# Substitutions in a minibinder against an Alba-like domain

The surface covered by this binder combined a helical face with neighboring strands on the DNA/RNA-binding protein Alba-like domain-containing protein from Amborella trichopoda. Hydrophobic side chains lay among polar and charged ones, and the 93-residue binder met them mainly through helices 3 and 4. All structures and binding effects described here were computed, not measured.

Target sequence: MAGGGAVPASAAKRESNCDNRRNQITVARNKPILFYVDVAKRRLKHNDEVVISGLGTAITSVVMISEILTNNGFAFQKKILTSRISMIDGNTGRVIQKARMEVVLGKTENFNQVLGQGSASPESPEAYENE

Starting binder: NELFEKLLSGEKITMEEAEEIADEFFDDFEEKHKGSGTSSKSKRIMRILKFLFHFIKEFLEIPKDKDEEEKEADFKEFLEIFKEFIKILLLLQ

Modelled complex:
């Protein structure tokens, strides 16, 4: 009966699932979106996929990071996951719930080609529409 | 539309009104995609609508047995994030 606290067990299980390969990027609002875009590009250099995760209002940052990577040709969306996370409010000690969104992004076939173009000025994605 | 103006002005909306706004974007997208559907703009809208759909679905699945304060906090968080999705979609129009 002494080990009946649900919060510690729940938190431990969630963390072990997310952190094993360091393929997850947890978004916080104290850093620019382009910082996370850059981190994701580096992760995709060495891995076939990356997970972008955010809580509450950081969810829109997850969406925007995913949009930048996919629109520019670095990644594609494999899966979108939503959930609610129980956590302890540091001010009140109460259990609160927050919305969470995660997107699994896979590396595109032309990832290395697009990455090389990033060192030069962008010519234009519109050039492909004239085919 | 009148519902978009209500949302953007900060006036309170119901969950049913939020669903109606989302349905309008989904219907508009289906109409455009039916014809030709491959522009980069259409692809961007599709990806954002997919995120919005998952977000709405998660909210609708929240248990209803919470007290009133908890339910109000859940809906306030939902609306705050929902408004940001709508602003992004309107900019892409």
């Amino acid at each position: 009966m002494a080990g009946g606290g649900a919060v510690p067990a729940s938190a431990a299980k969630r963390e072990s699932n997310c952190d094993n390969r360091r393929n997850q990027i947890t978004v916080a609002r104290n850093k620019p979106i382009l910082f996370y875009v850059d981190v994701a590009k580096r992760r995709l250099k060495h891995n076939d996929e990356v997970v972008i995760s955010g809580l509450g209002t950081a969810i829109t940052s997850v969406v925007m990071i995913s949009e930048i990577l996919t629109n520019n040709g670095f990644a594609f969306q494999k899966k979108i996951l939503t959930s609610r996370i129980s956590m302890i409010d540091g001010n009140t000690g109460r259990v609160i719930q927050k919305a969470r969104m995660e997107v699994v992004l896979g590396k595109t076939e032309n990832f290395n080609q697009v990455l090389g173009q990033g060192s030069a000025s962008p010519e234009s994605p519109e050039a492909y529409e004239n085919e | 539309n009148e519902l978009f103006e209500k949302l953007l002005s900060g006036e309170k909306i119901t969950m049913e009104e939020a669903e109606e706004i989302a349905d309008e974007f989904f219907d508009d997208f289906e109409e455009k995609h039916k014809g030709s559907g491959t522009s980069s703009k259409s692809k961007r809208i599709m990806r954002i609508l997919k995120f919005l759909f998952h977000f709405i679905k998660e909210f609708l699945e929240i248990p209803k047995d919470k007290d009133e304060e908890e339910k109000e906090a859940d809906f306030k968080e939902f609306l705050e994030i929902f408004k940001e999705f709508i602003k992004i979609l309107l900019l892409l129009q």

Each mutant was made from, and compared with, the best design so far, called the parent. Substitutions were always in the binder.

## K71Q and K83R

Both lysines sat on helix 4 without steady target contacts. The mutant ranked better and became the parent. Neither new side chain engaged the target, so the contacts did not explain the gain.

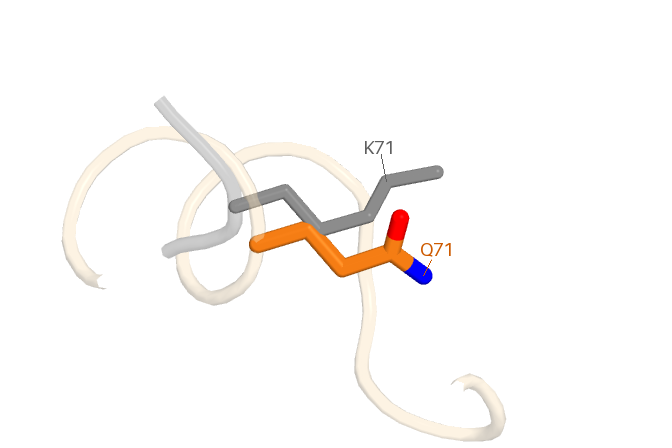
K71Q is shown with no target residue near enough to draw; close-ups color old side chains gray, new ones orange and target residues blue. Throughout, dashed lines are the polar contacts of just the one model drawn; some don't hold up in repeat predictions, and the text doesn't count them.

## E31R, F51M, E58Q and F85L

On helix 3, F51 lay against target V63, S66, Q77, I80, M101 and V103, while E58 touched target T82, S83 and R84, hydrogen-bonding to the threonine. F85 on helix 4 met target I59, T60 and V63, and E31 on helix 2 had no partner.

Predicted binding was stronger, and all four substitutions passed into the parent. M51 touched target V63, I80 and M101, L85 kept target T60 and V63, and Q58 held its neighbors without the hydrogen bond. R31 remained unengaged. Aliphatic side chains may have fitted the hydrophobic patch more easily than rigid rings, although no substitution could be credited individually.

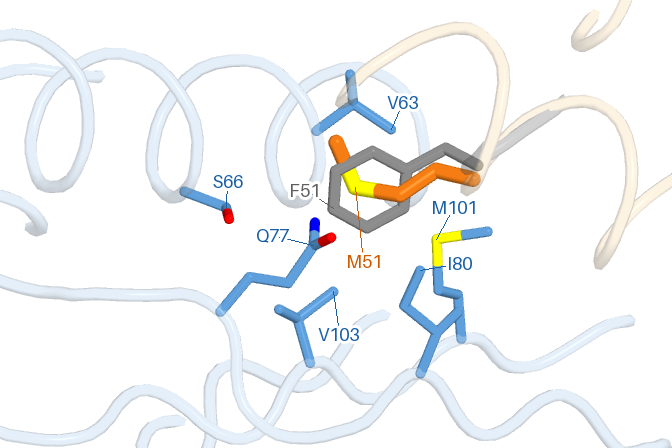
F51M is shown with target V63, S66, Q77, I80, M101 and V103.

## M46L and F59S

Neither helix 3 residue had a lasting contact with the target. The calculation strongly disfavored the pair. S59 hydrogen-bonded to target R84, but binder E77 lost its salt bridge to that arginine. Removing the large phenylalanine may have disturbed the binder's own packing.

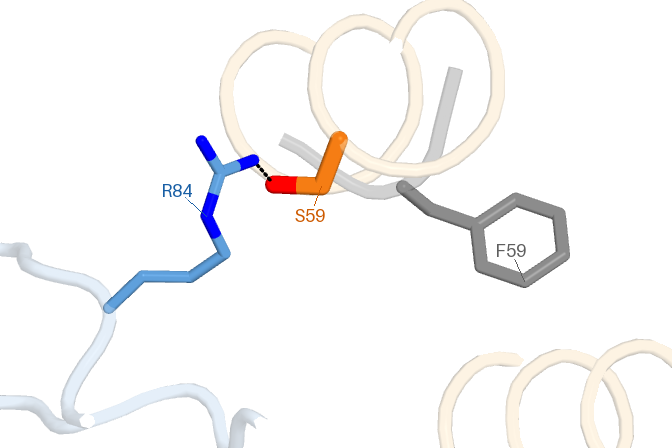
F59S is shown with target R84, the parent overlaid on the new pose.

## M51T, H54K, K66Y and E80I

M51 occupied the hydrophobic patch, and H54, also on helix 3, touched target I80. Loop residue K66 hydrogen-bonded to target Q97, and E80 on helix 4 met target T57.

This mutant ranked far worse. The binder shifted, and T51 and K54 were disengaged, although Y66 reached target I96 and the Q97 backbone, and binder I80 kept target T57. Threonine was probably too short and polar to replace methionine.

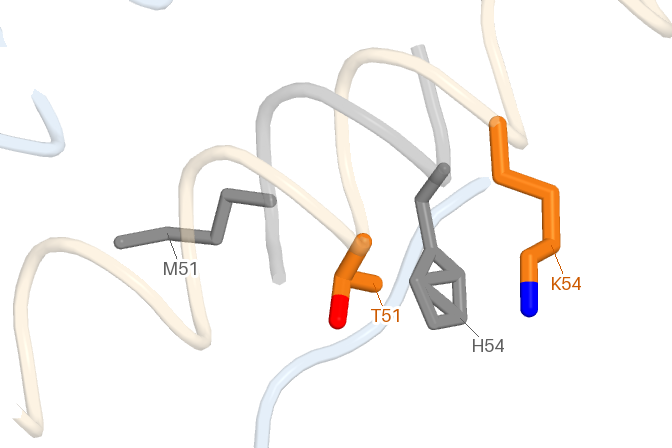
M51T and H54K are shown with the parent overlaid on the new pose and no target residue within drawing range.

## E24S and F59S

E24 on helix 2, like F59, lacked a steady target partner. Predicted binding was weaker. Neither serine engaged the target, yet binder E77 again lost its bridge to target R84, suggesting an indirect effect.

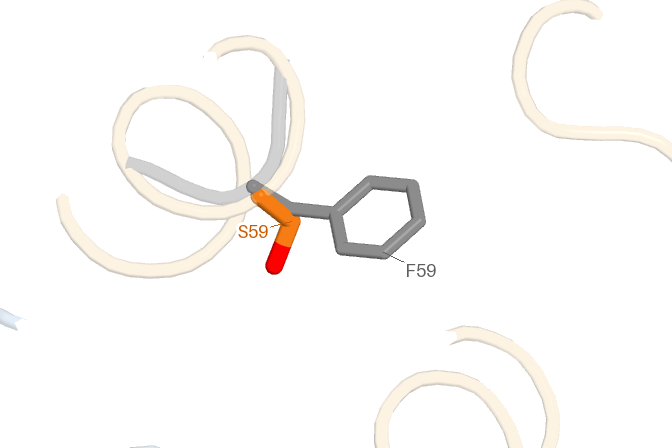
F59S is shown with no target residue close enough to draw.

## I48E, K50S, M51N and E84D

Along helix 3, I48 touched target V63 and E67, K50 touched target I80, and M51 covered the patch. E84 on helix 4 rested on target T60.

The result was expected to be a much weaker binder. In a shifted pose, E48 hydrogen-bonded to target Q77 and D84 paired with target R29, but S50 and N51 made no steady contact, and binder R47 lost its bridge to target E67. The new polar interactions apparently could not repay the lost hydrophobic packing.

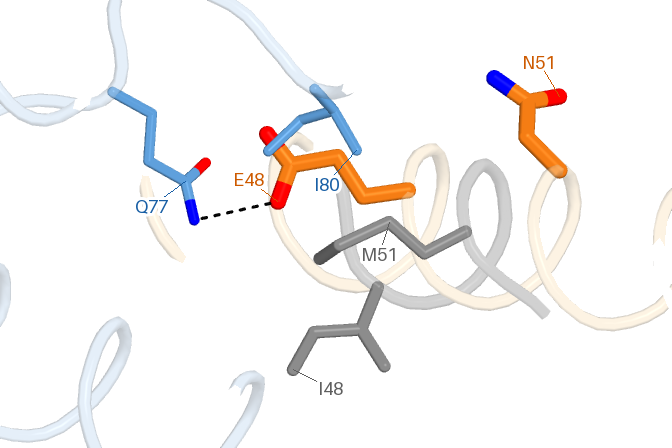
I48E and M51N are shown with target Q77 and I80, the parent overlaid on the new pose.

## S39P and F59S

Neither loop residue S39 nor F59 steadily touched the target. The mutant ranked worse. The new residues also stayed clear, and binder E77 lost its bridge to target R84. That loss accompanied every F59S mutant, implicating the phenylalanine as structural support, though it was never replaced alone.

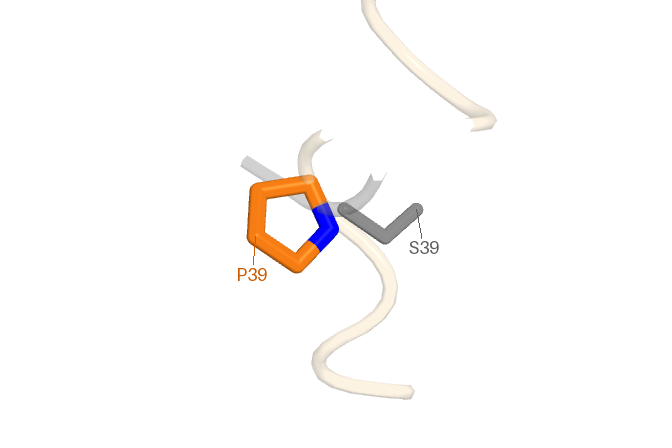
S39P is shown with no target residue within drawing range.

## R47H, M51V, Q58T and D74I

R47 on helix 3 formed a salt bridge with target E67, as D74 on helix 4 did with target R84. M51 sat on the patch, and Q58 lay along target T82 to R84.

The combination was computed to be highly unfavorable. Both bridges disappeared: H47 merely touched target E67, and I74 met target Q97. V51 no longer reached target I80. Hydrogen bonds from T58 to target T82 and R84 seemingly could not offset the loss of charge and reach.

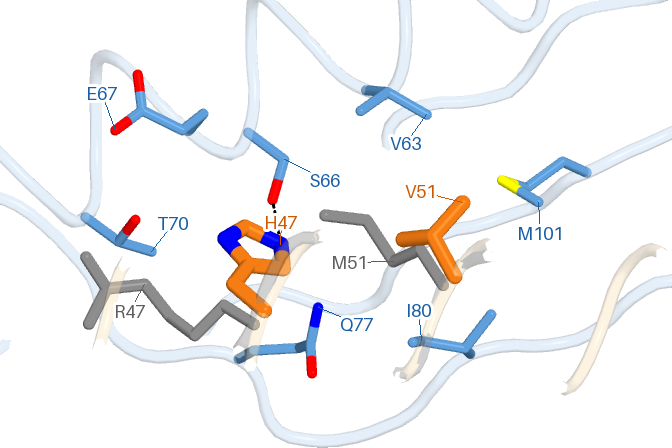
M51V and R47H are shown with target V63, E67, T70, I80 and M101 among their neighbors.

## R44E, M51P, Q58G and E77W

R44 on helix 3 paired with target E67, while M51 and Q58 covered patch and strand. E77 on helix 4 bridged target R84 and K98 and hydrogen-bonded to the backbone of target A99.

Predicted binding was far weaker. The binder could not be placed reliably, leaving its contacts unknown. Proline and glycine tend to destabilize helices, and the other substitutions removed complementary charges, so several causes were plausible.

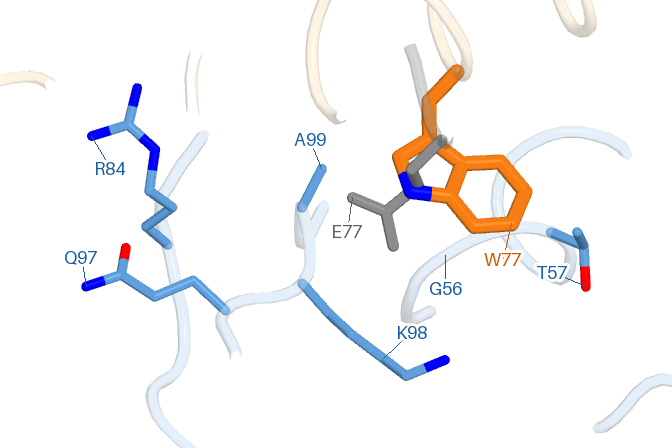
E77W is shown with target G56, T57, R84, Q97, K98 and A99.

## E77A and L85Y

E77 held its polar network, and L85 touched target T60 and V63. These substitutions were heavily disfavored by the calculation. The pose moved, with A77 only grazing target R84 and A99, and Y85 meeting target V63 and M101. Losing the carboxylate probably mattered, and the bulky tyrosine may have contributed.

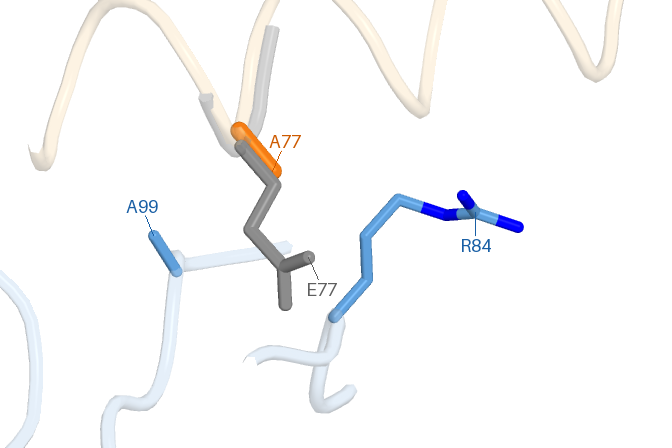
E77A is shown with target R84 and A99, the parent overlaid on the new pose.

## K50I, F55L, I81M and I88F

K50 touched target I80, while F55 on helix 3 skimmed target I59, T82, A99 and M101. On helix 4, I81 covered target G56, T57 and I59, and I88 met target M64.

The mutant ranked much worse. L55 settled against target I59 and M101, M81 added target T60, and F88 added target E67. However, I50 hardly reached target I80, and binder E77 lost its bridge to target R84. Extra contacts evidently did not guarantee a better fit.

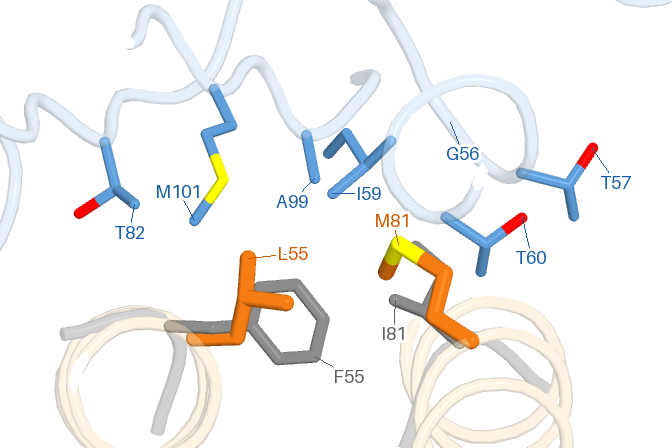
I81M and F55L are shown with target G56, T57, I59, T60, T82, A99 and M101.

## Q58D, E77D, E80A and I88T

Q58 lay along the strand, E77 bridged target R84 and K98, E80 touched target T57, and I88 touched target M64. The calculation strongly disfavored this set. D58 gained a bridge to target R84 and T88 kept its partner, but A80 made only glancing contact and D77 none that lasted. Aspartate preserved the charge at binder position 77 but was probably too short.

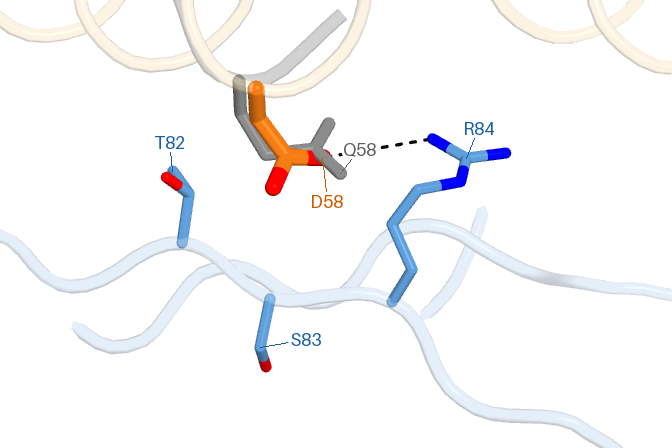
Q58D is shown with target T82, S83 and R84.

## R47D and E80P

R47 paired with target E67 and touched target T70, while E80 met target T57. A much weaker binder was predicted. D47 turned to target Q77, P80 disengaged, and binder E77 lost its bonds to target R84 and A99. Charge reversal likely caused repulsion from target E67, while proline may have distorted helix 4.

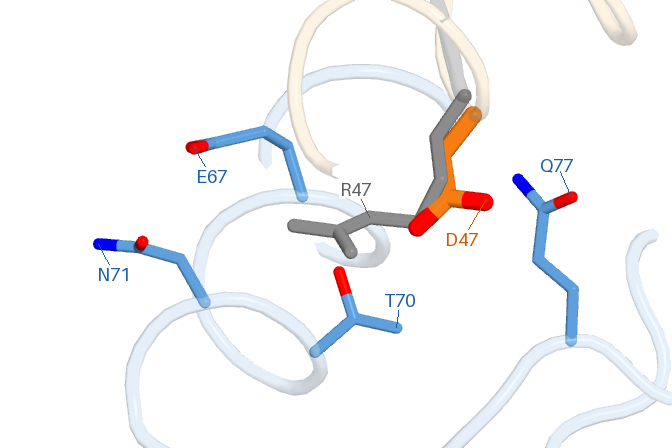
R47D is shown with target E67, T70, N71 and Q77.

## I48M, E77G, E80A and I81L

I48 rested on target V63 and E67, E77 held its network, and E80 and I81 gathered around target T57. The changes were computed to be very unfavorable, and no dependable pose emerged. Glycine's missing carboxylate and poor helix propensity offered a likely, though unisolated, cause.

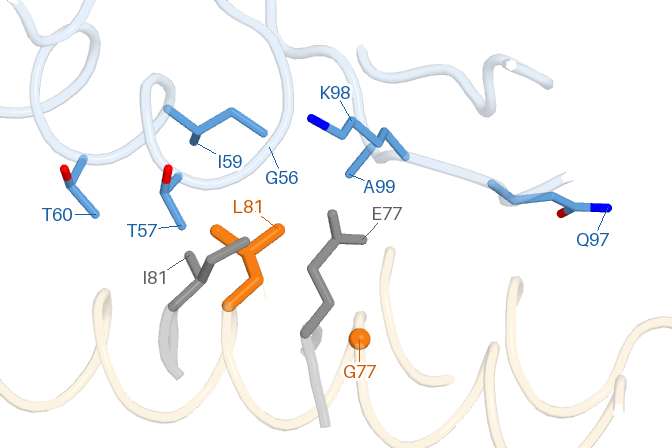
I81L and E77G are shown with target G56, T57, I59, T60, Q97, K98 and A99.

## Q58E and E77Q

Q58 touched target T82 to R84, and E77 paired with target R84 and K98. Predicted binding was much weaker. E58 kept the same neighbors, while binder Q77 hydrogen-bonded to the backbone of target Q97 and A99 but formed neither salt bridge. Since E58 simply restored the starting residue, the lost charge at position 77 was the likelier cause.

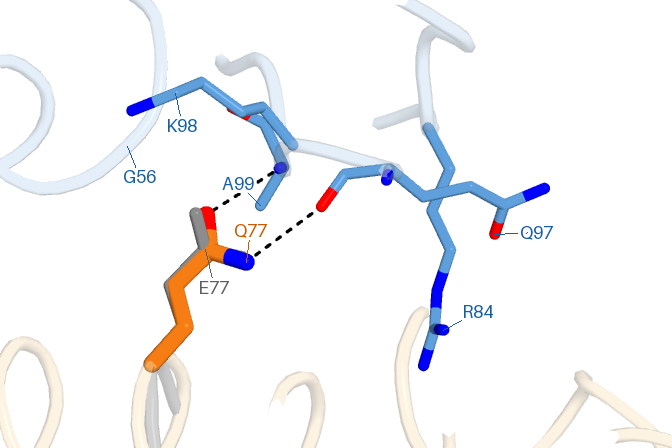
E77Q is shown with target G56, R84, Q97, K98 and A99.

## R44Y, K50E, I62L and E80N

R44 bridged target E67, K50 touched target I80, loop residue I62 met target R84, and E80 met target T57. This mutant ranked far worse. Y44 lay against target V63 and E67 without a salt bridge, L62 kept its partner, and E50 and N80 lost theirs. Helix 3 may have needed its positive charge near target E67.

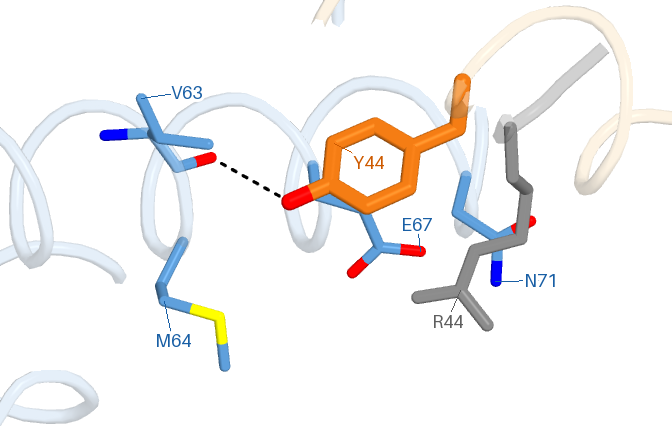
R44Y is shown with target V63, M64, E67 and N71.

## R44K and L85R

R44 contacted target E67 and N71, and L85 lay against target T60 and V63. The pair was sharply disfavored by the calculation, which left the binder's placement uncertain. Lysine retained the positive charge, so forcing arginine into the largely nonpolar setting of position 85 seemed the more probable problem.

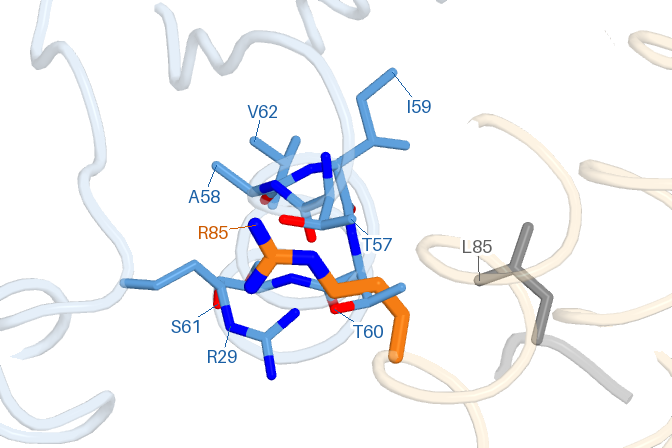
L85R is shown with target R29 and T57 through V62, the mutant overlaid on the parent's pose.

## The final design

The best design was the second mutant, carrying E31R, F51M, E58Q, K71Q, K83R and F85L. It ranked far better than the start, and its interface was predicted with confidence.

Final binder: NELFEKLLSGEKITMEEAEEIADEFFDDFERKHKGSGTSSKSKRIMRILKMLFHFIKQFLEIPKDKDEEEQEADFKEFLEIFRELIKILLLLQ

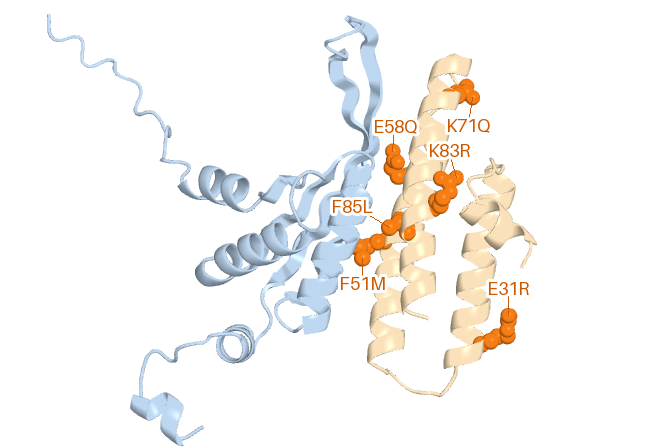
The final complex is shown with the target pale blue, the binder pale orange and side chains differing from the start as orange spheres.

## What this target wanted from a binder

Because substitutions came in groups, preferences at single positions remained inferences. The predictions favored an aliphatic center: binder M51 reaching target V63, I80 and M101, with binder I48, I81, L85 and I88 along the target's helical face. Around it they favored complementary charges, with binder R44 and R47 facing target E67, and binder D74 facing target R84. Binder E77 appeared to need both its length and its charge to span target R84 and K98, while Q58 suited the adjacent strand.

The predictions disfavored mutants with short or polar residues at binder position 51, tyrosine or arginine at 85, lost or reversed charges at 44 and 47, or proline or glycine in the contacting helices. They also favored keeping binder F59, which seemed to support the interface without steadily touching the target.